# Substitutions in a minibinder against ribosomal RNA small subunit methyltransferase G

The target is ribosomal RNA small subunit methyltransferase G from Parenemella sanctibonifatiensis.

Target sequence: MSEPVQPAGLGESEARSRVLATAGEHAELLEAYASVLVDRGIEWGLIGPREGGRIWERHLLNCAGLAELVSPDARVGDVGSGAGLPGLVLAIQRPDVTVVLIESLLRRTTFLQGVVDELGLANVEVVRSRAEDLPADQAGFHVVTCRAVAGLDKLLTWCLPLLSPTGELLALKGERARGELAVCASWLRQEGWAGDVVPALVAGEDVTSIVRIRSAR

Starting binder sequence: DSFDWDSPEEFLNALEEAIEDGVDSPAERERAIRIFMRILRFTRAQAEDFFNRAVDAILKITMKGGMAGKLARYFREIGRSEEELYRLIREAQ

This is the structural model for those sequences.
Amino acid sequence: MSEPVQPAGLGESEARSRVLATAGEHAELLEAYASVLVDRGIEWGLIGPREGGRIWERHLLNCAGLAELVSPDARVGDVGSGAGLPGLVLAIQRPDVTVVLIESLLRRTTFLQGVVDELGLANVEVVRSRAEDLPADQAGFHVVTCRAVAGLDKLLTWCLPLLSPTGELLALKGERARGELAVCASWLRQEGWAGDVVPALVAGEDVTSIVRIRSAR
Amino acid sequence: DSFDWDSPEEFLNALEEAIEDGVDSPAERERAIRIFMRILRFTRAQAEDFFNRAVDAILKITMKGGMAGKLARYFREIGRSEEELYRLIREAQ
């Protein structure tokens, strides 16, 4: 009976309000992107069919706090971008950042390019490639980010080689962040990496946790 | 070969990638066929049939319902359920 209550979700309306607050004058672009996710994203199988009524709560809210962790004018790689999460949210919030969306599937890169064209996002490039196959002259990112479908150990193999010498990985992991980081801790130390968990804040509220990996030097 | 995933979504993505690789590569086509047979328990005829249908859908650029939808429909066509599809994906992890 007295089991600890899991935090209830914010609800779609509140999540929407918080996410839109992060975009200032670009809020209309976020609305347009959310509309595409609900319509074309579901139709093309990039968003689950039951997720349309929770697009802000389930997808956009968790992505919206990344922008505060990204340095001005950074070049950011979004590995396994899928429907553009988190990369397109970041690109809309931060026109000063260059975002490279990295996806291997034709269906997904076609979707991503369509969104970029329709929204007029001048700071986004779509690259069809596996992360491990990305040409070296297209890597060297200040930040690599991903919304993790895979375990952290696989993300490290894909993402760390893409970093500039001073770059960092920001992996959106949520409640799994500390546990997954702990599993990788020995390897990270041995290979010269430092990792920690940082909160992603949306409108000043802690929404999710991000695993941050950077050179230990 | 090595076909590793942490969730059904990750499996479906990797499967679509394997199909795309097999469009112009007989070796990669055979790899995808073996994945269908081993993990989804298709007969070879079913695996080849599904592969050809999936390639056609991919080459049209848009795939209504995504790979998940196409597999679920194909399972139903051959007398199997969507529940079994996801069970097989999780059991083979």

Every structure and outcome described here is a computed prediction, and none comes from a measurement.

1. Is predicted binding enhanced by making Ile61Gln and Thr62Trp in the starting binder? No, it is greatly diminished. Both positions lie in a binder loop, where Ile61 rests against the target's Thr110 and Thr62 grazes its Trp44. The variant cannot be placed reliably on the target, so it has no new contacts to inspect. A long polar glutamine beside a bulky tryptophan may be hard to accommodate, but their effects cannot be separated. The starting binder remains the template, meaning the best design so far, from which each variant is made.

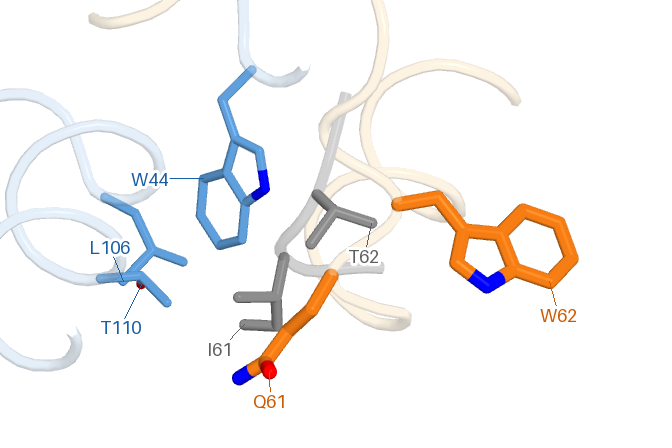
Ile61Gln and Thr62Trp near target Trp44, Leu106 and Thr110, with old side chains in gray, new ones in orange and target residues in blue. The close-ups each come from a single predicted structure, whose polar contacts are dashed; a bond that most other predictions lack is treated as absent in the text.

2. Is modelled binding preserved, improved, or reduced following Glu17Trp and Met63Leu? It is sharply reduced. In the template, Glu17 on helix 1 lies against target Leu105 and forms a salt bridge, a pairing of opposite charges, with target Arg130. The binder's loop residue Met63 only brushes target Glu43, Trp44 and Arg107. No dependable arrangement emerges for the variant. Tryptophan cannot keep the salt bridge, which is a plausible cause, though the loop substitution may contribute. Neither is kept.

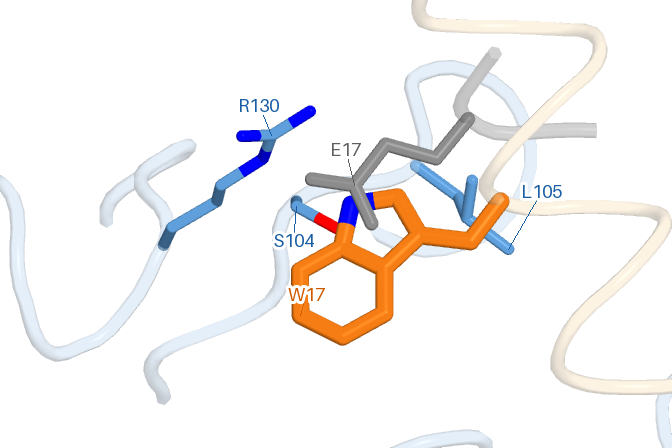
Glu17Trp beside target Ser104, Leu105 and Arg130.

3. Is the Ile61Gly variant expected to be a poorer binder than the template? No, it is predicted to be a far better one. The loop gives up the isoleucine's contact with target Thr110, and the glycine only skims target Glu43 and Trp44. The gains appear farther along the loop: binder Met63 makes a backbone-to-backbone hydrogen bond with target Glu43, and binder Lys64 settles against target Ile42 and Pro49. Glycine has no side chain and can adopt backbone angles that isoleucine cannot, so it probably lets its neighbours reach the target. Although binder Asp21 loses a salt bridge with target Arg130, this variant becomes the template.

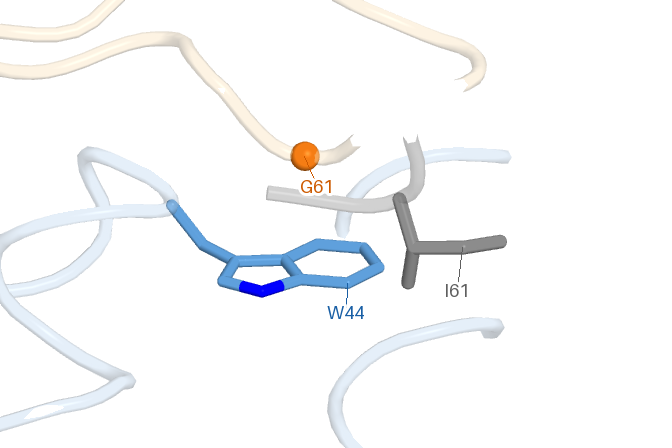
Ile61Gly near target Trp44, with the old binder laid onto the new pose.

4. Assess Asn13Asp: does it damage binding to the target? It doesn't; predicted binding improves. Asn13, on binder helix 1, forms a hydrogen bond with target Arg108, and aspartate turns that contact into a salt bridge. The two side chains have almost the same size and shape, so the gain most likely comes from placing a negative charge where a positive partner is already within reach. Asp13 joins Gly61 in the template.

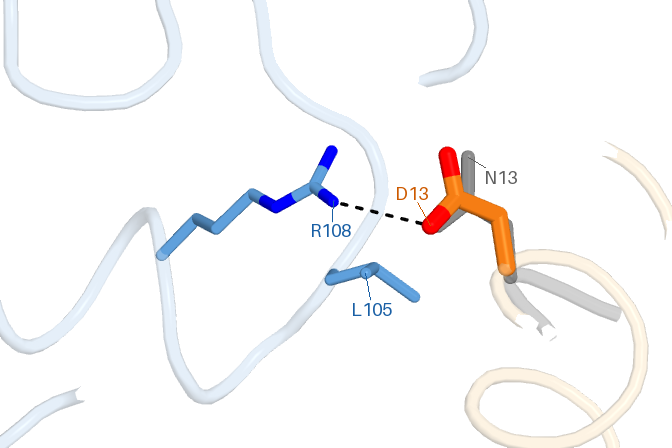
Asn13Asp with target Leu105 and Arg108.

5. Consider Asp13Trp together with Met63Trp. Does the pair raise, lower, or preserve computed binding? It lowers it greatly. Binder Trp13 lies against target Leu105 and Arg108, but the salt bridge is gone. In the binder loop, Trp63 still touches target Arg107 but lacks the backbone hydrogen bonds that Met63 makes with target Glu43 and Gly45. The binder shifts, and its Lys64 loses hold of target Ile42 and Glu43. New contacts, from binder Asp6 to target Gly151 and from binder Glu17 to target Ser104 and Leu105, apparently do not compensate. Either tryptophan could be responsible, and the template is unchanged.

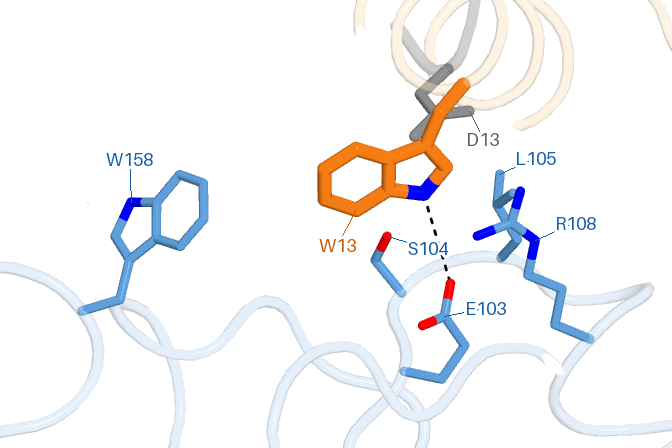
Asp13Trp among target Glu103, Ser104, Leu105, Arg108 and Trp158.

6. Is predicted binding enhanced in the Val23Pro variant? No, it is severely diminished. Val23, in binder helix 1, has no lasting contact with the target, and the variant has no trustworthy bound position, so contacts do not explain the result. Proline restricts the backbone and lacks the amide hydrogen used in helical hydrogen bonds. It may therefore distort the helix that presents the binder's acidic side chains. Val23 stays.

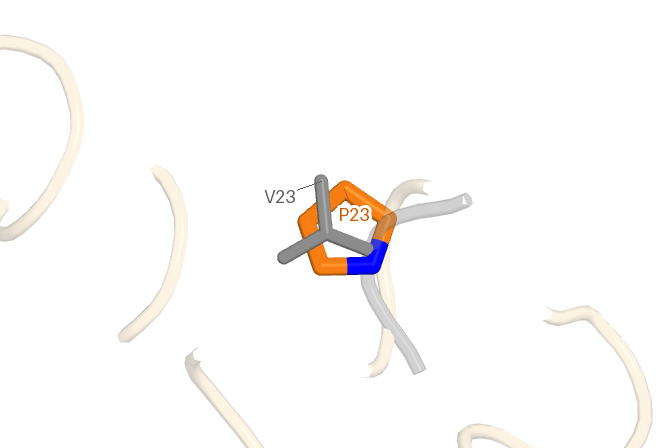
Val23Pro, with the variant laid onto the earlier design's pose and no target residue close enough to draw.

7. Is the Met63Pro variant modelled as a poorer binder than the template? Yes, a much poorer one. Proline touches target Trp44 and Arg107, but this loop position loses its backbone hydrogen bonds with target Glu43 and Gly45. The binder moves, bringing its Asp13 and Glu17 against target Leu105, while its Lys64 loses both the contact with target Ile42 and the backbone bond to target Glu43. Proline cannot donate a backbone hydrogen bond, and its ring probably also bends the loop away from the shape needed for pairing. The template keeps Met63.

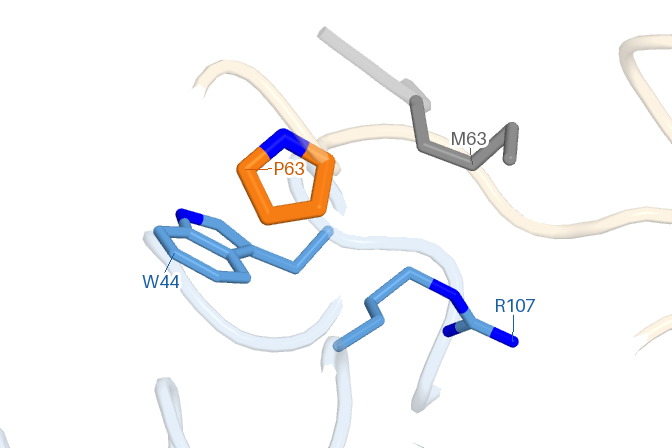
Met63Pro beside target Trp44 and Arg107, with the old binder laid onto the new pose.

8. Does Glu16Tyr damage binding to the target? It does; predicted binding suffers badly. Glu16 on binder helix 1 does two jobs, leaning on target Leu105 and forming a salt bridge with target Arg107. With tyrosine there, no convincing complex is found. An aromatic ring could in principle cover a leucine, but it is bulkier and carries no charge, so losing the pairing with the arginine is a likely cause. The substitution is dropped.

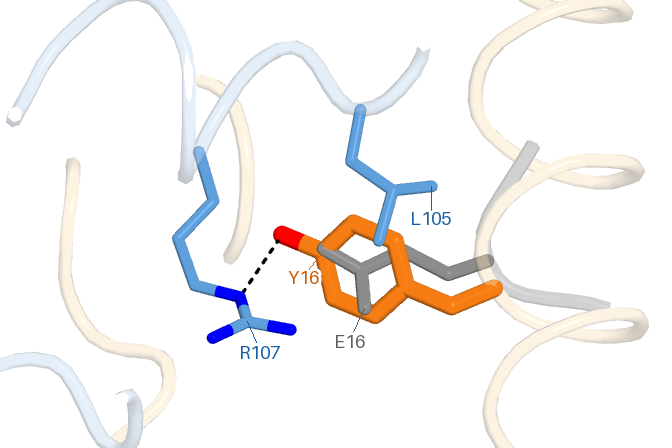
Glu16Tyr next to target Leu105 and Arg107.

9. Is computed binding preserved, improved, or reduced following Leu12Phe and Glu20Asp? It is improved. Both lie in binder helix 1, where neither leucine nor phenylalanine at position 12 makes a consistent target contact. Glu20 touches target Leu105 and Leu106, hydrogen bonds to the backbone of Leu106 and Arg107, and pairs with Arg128. The shorter Asp20 retains the Leu106 contacts and the Arg128 salt bridge, and Ile58 on binder helix 3 now meets target Leu106. A shorter acid might allow a closer approach, or phenylalanine might adjust the binder's internal packing. Neither can be credited alone, and both enter the template.

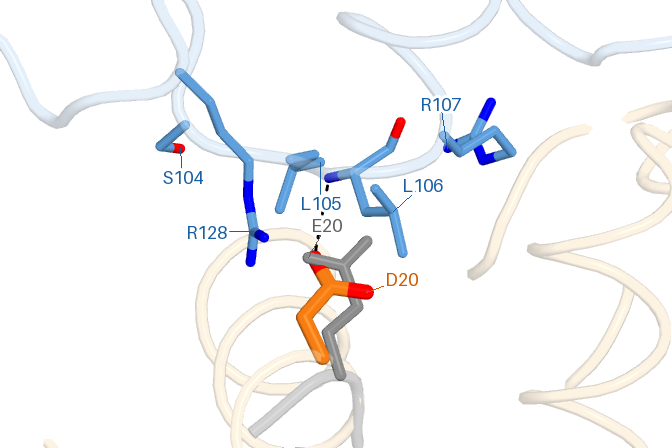
Glu20Asp with target Ser104, Leu105, Leu106, Arg107 and Arg128.

10. Consider Glu17Tyr with Asp20Pro. Do they raise, lower, or preserve predicted binding? They lower it steeply. In the template, Glu17 lies along target Arg130 and pairs with its charge, while Asp20 holds target Leu106 and Arg128. The variant has no well-defined place on the target. It removes both acids and puts a proline into helix 1, so lost charge pairing and a disturbed helix are both reasonable explanations. The template stands.

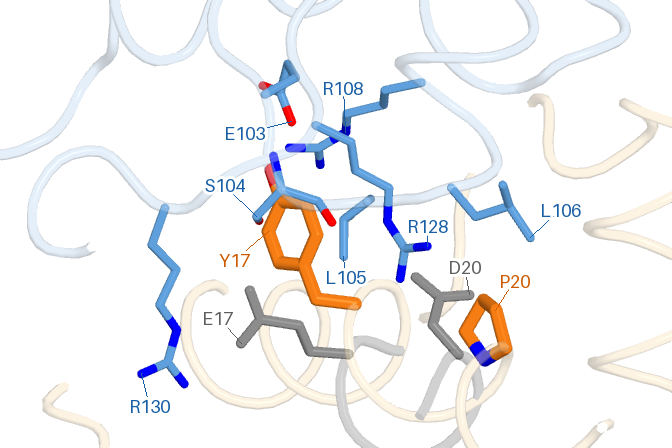
Glu17Tyr and Asp20Pro near target Leu105, Leu106, Arg128 and Arg130, with the variant laid onto the earlier design's pose.

11. Is modelled binding enhanced by Glu17Pro combined with Asp20Glu? No, it is greatly diminished. The template's salt bridges from these positions to target Arg130 and Arg128 give way to an arrangement too uncertain to interpret. Glutamate at binder position 20 is accommodated in earlier templates, so suspicion falls mainly on Pro17, which removes a charge and may kink helix 1. This pair does not isolate that effect, however. Neither substitution is carried forward.

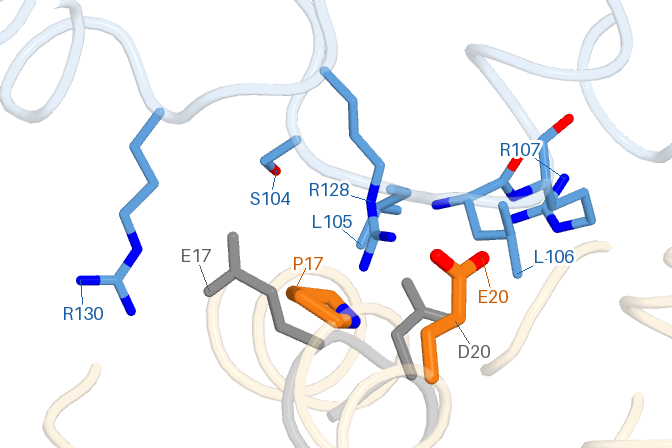
Glu17Pro and Asp20Glu near target Leu106, Arg107, Arg128 and Arg130, with the variant laid onto the earlier design's pose.

12. Is the Asp20Asn variant predicted to bind more poorly than the template? Yes, far more poorly. Binder Asp20 sits against target Leu106, hydrogen bonds to its backbone and forms a salt bridge with target Arg128. Asparagine makes only glancing contact with target Leu105, Leu106 and Arg128. Because the shape hardly changes, the negative charge seems to be what secures this group of interactions, which fits with glutamate also serving here. Asp20 is retained.

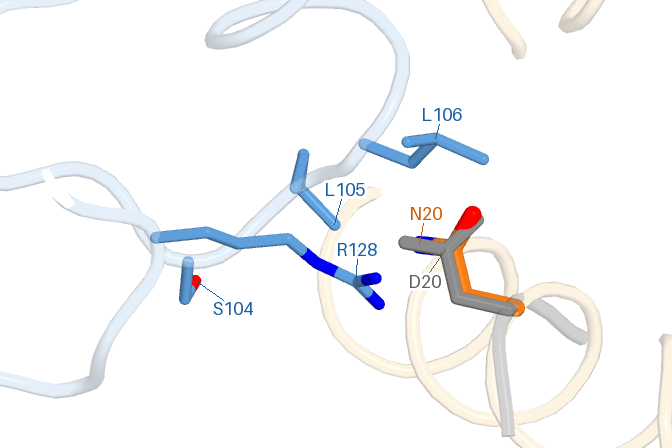
Asp20Asn beside target Ser104, Leu105, Leu106 and Arg128.

13. Assess Glu16Arg: does it damage binding to the target? It does; computed binding suffers heavily. The template's Glu16 contacts target Leu105 and pairs with target Arg107, whereas the variant finds no reliable fit. Arginine would bring a positive charge up to another positive charge, probably replacing attraction with repulsion. Since neutral tyrosine also fares badly, the simplest reading is that this helix 1 position needs its acid. Glu16 remains.

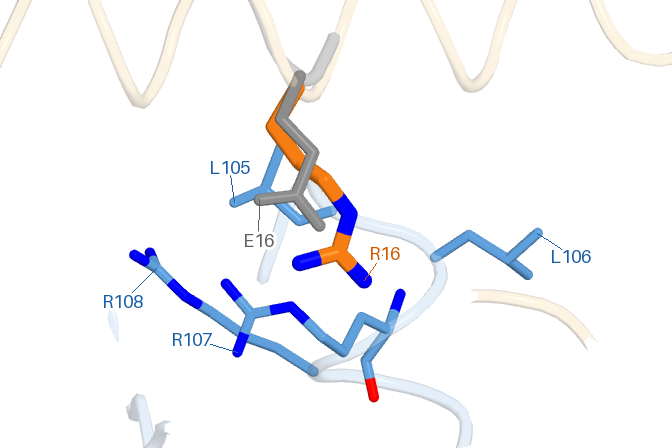
Glu16Arg near target Leu105, Leu106, Arg107 and Arg108, with the variant laid onto the earlier design's pose.

14. Consider Lys70Phe. Does it raise, lower, or preserve expected binding? It roughly preserves it. Position 70 lies on binder helix 4, and neither lysine nor phenylalanine has a persistent contact with the target. Even a swap from charged to aromatic appears to matter little at this site outside the interface. With no clear gain, the template keeps Lys70.

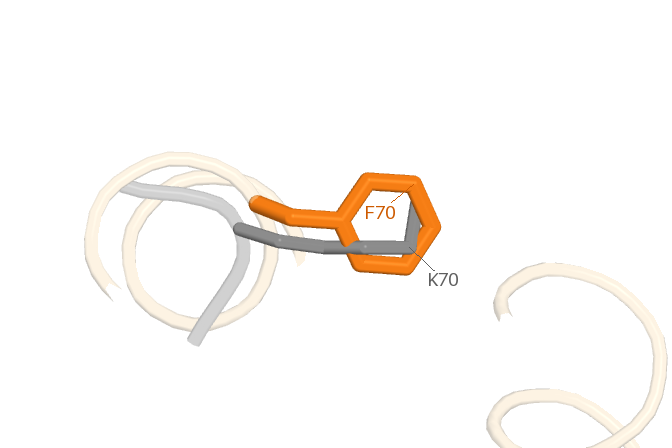
Lys70Phe, with no target residue near enough to be shown.

15. Is predicted binding enhanced by Lys60Leu? No, it is essentially unaltered. Lys60 on binder helix 3 only grazes target Trp44, and leucine does the same. A hydrophobic side chain can benefit from a nearby tryptophan if it covers the ring, but this contact seems too slight to offer that. The template is again unchanged.

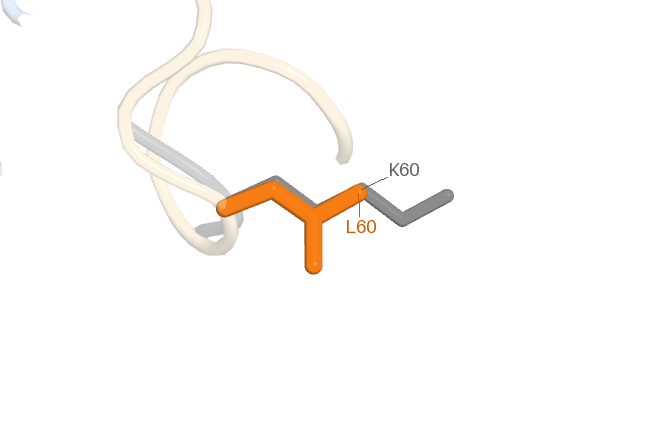
Lys60Leu, with no target residue close enough to appear.

16. Is modelled binding preserved, improved, or reduced following Glu17Leu? It is reduced. On binder helix 1, leucine trades the glutamate's packing and salt bridge with target Arg130 for contact with target Leu105. Elsewhere, the backbone of binder Gly61 gains a hydrogen bond to target Trp44, while binder Asp20 no longer nestles against target Leu106. The new contacts apparently fall short of replacing the old ones, although the drop is smaller than for the paired substitutions involving this position. Glu17 stays.

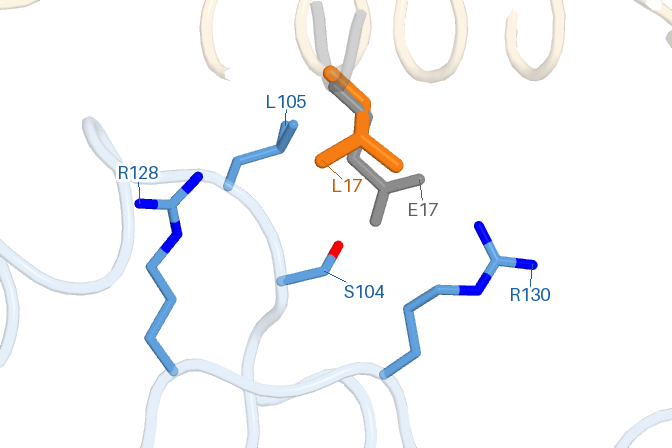
Glu17Leu among target Ser104, Leu105, Arg128 and Arg130.

The best design overall is variant 9, which carries Leu12Phe, Asn13Asp, Glu20Asp and Ile61Gly. It is predicted to bind far better than the starting design, and its interface is modelled with confidence.

Final binder sequence: DSFDWDSPEEFFDALEEAIDDGVDSPAERERAIRIFMRILRFTRAQAEDFFNRAVDAILKGTMKGGMAGKLARYFREIGRSEEELYRLIREAQ

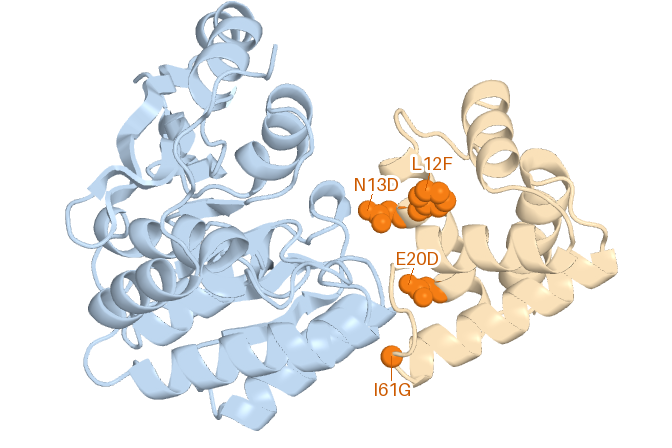
The whole final complex, with the target in pale blue, the binder in pale orange and side chains that differ from the start as orange spheres.

Against this target, the predictions favor a row of acidic side chains on binder helix 1. Asp13, Glu16, Glu17 and Asp20 pair with target Arg108, Arg107, Arg130 and Arg128, respectively. Packing accompanies these charges, with binder Glu16 against target Leu105, binder Asp20 against target Leu106, and the hydrophobic binder Ile58 against target Leu106 and Arg107. Binder Asp6 and Glu10 add salt bridges to target Lys154, though no variant tests them or Ile58.

The predictions also favor glycine at binder position 61, in a loop where Met63 and Lys64 bond backbone to backbone with target Glu43, Met63 also bonds to target Gly45, and Lys64 lies against target Ile42 and Pro49. They argue against neutralizing or reversing the helix 1 acids that face the arginines, placing proline in that helix or at position 63, and, less conclusively, adding bulky aromatics to the loop. Hydrophobic substitutions at binder positions 60 and 70 offer no predicted gain.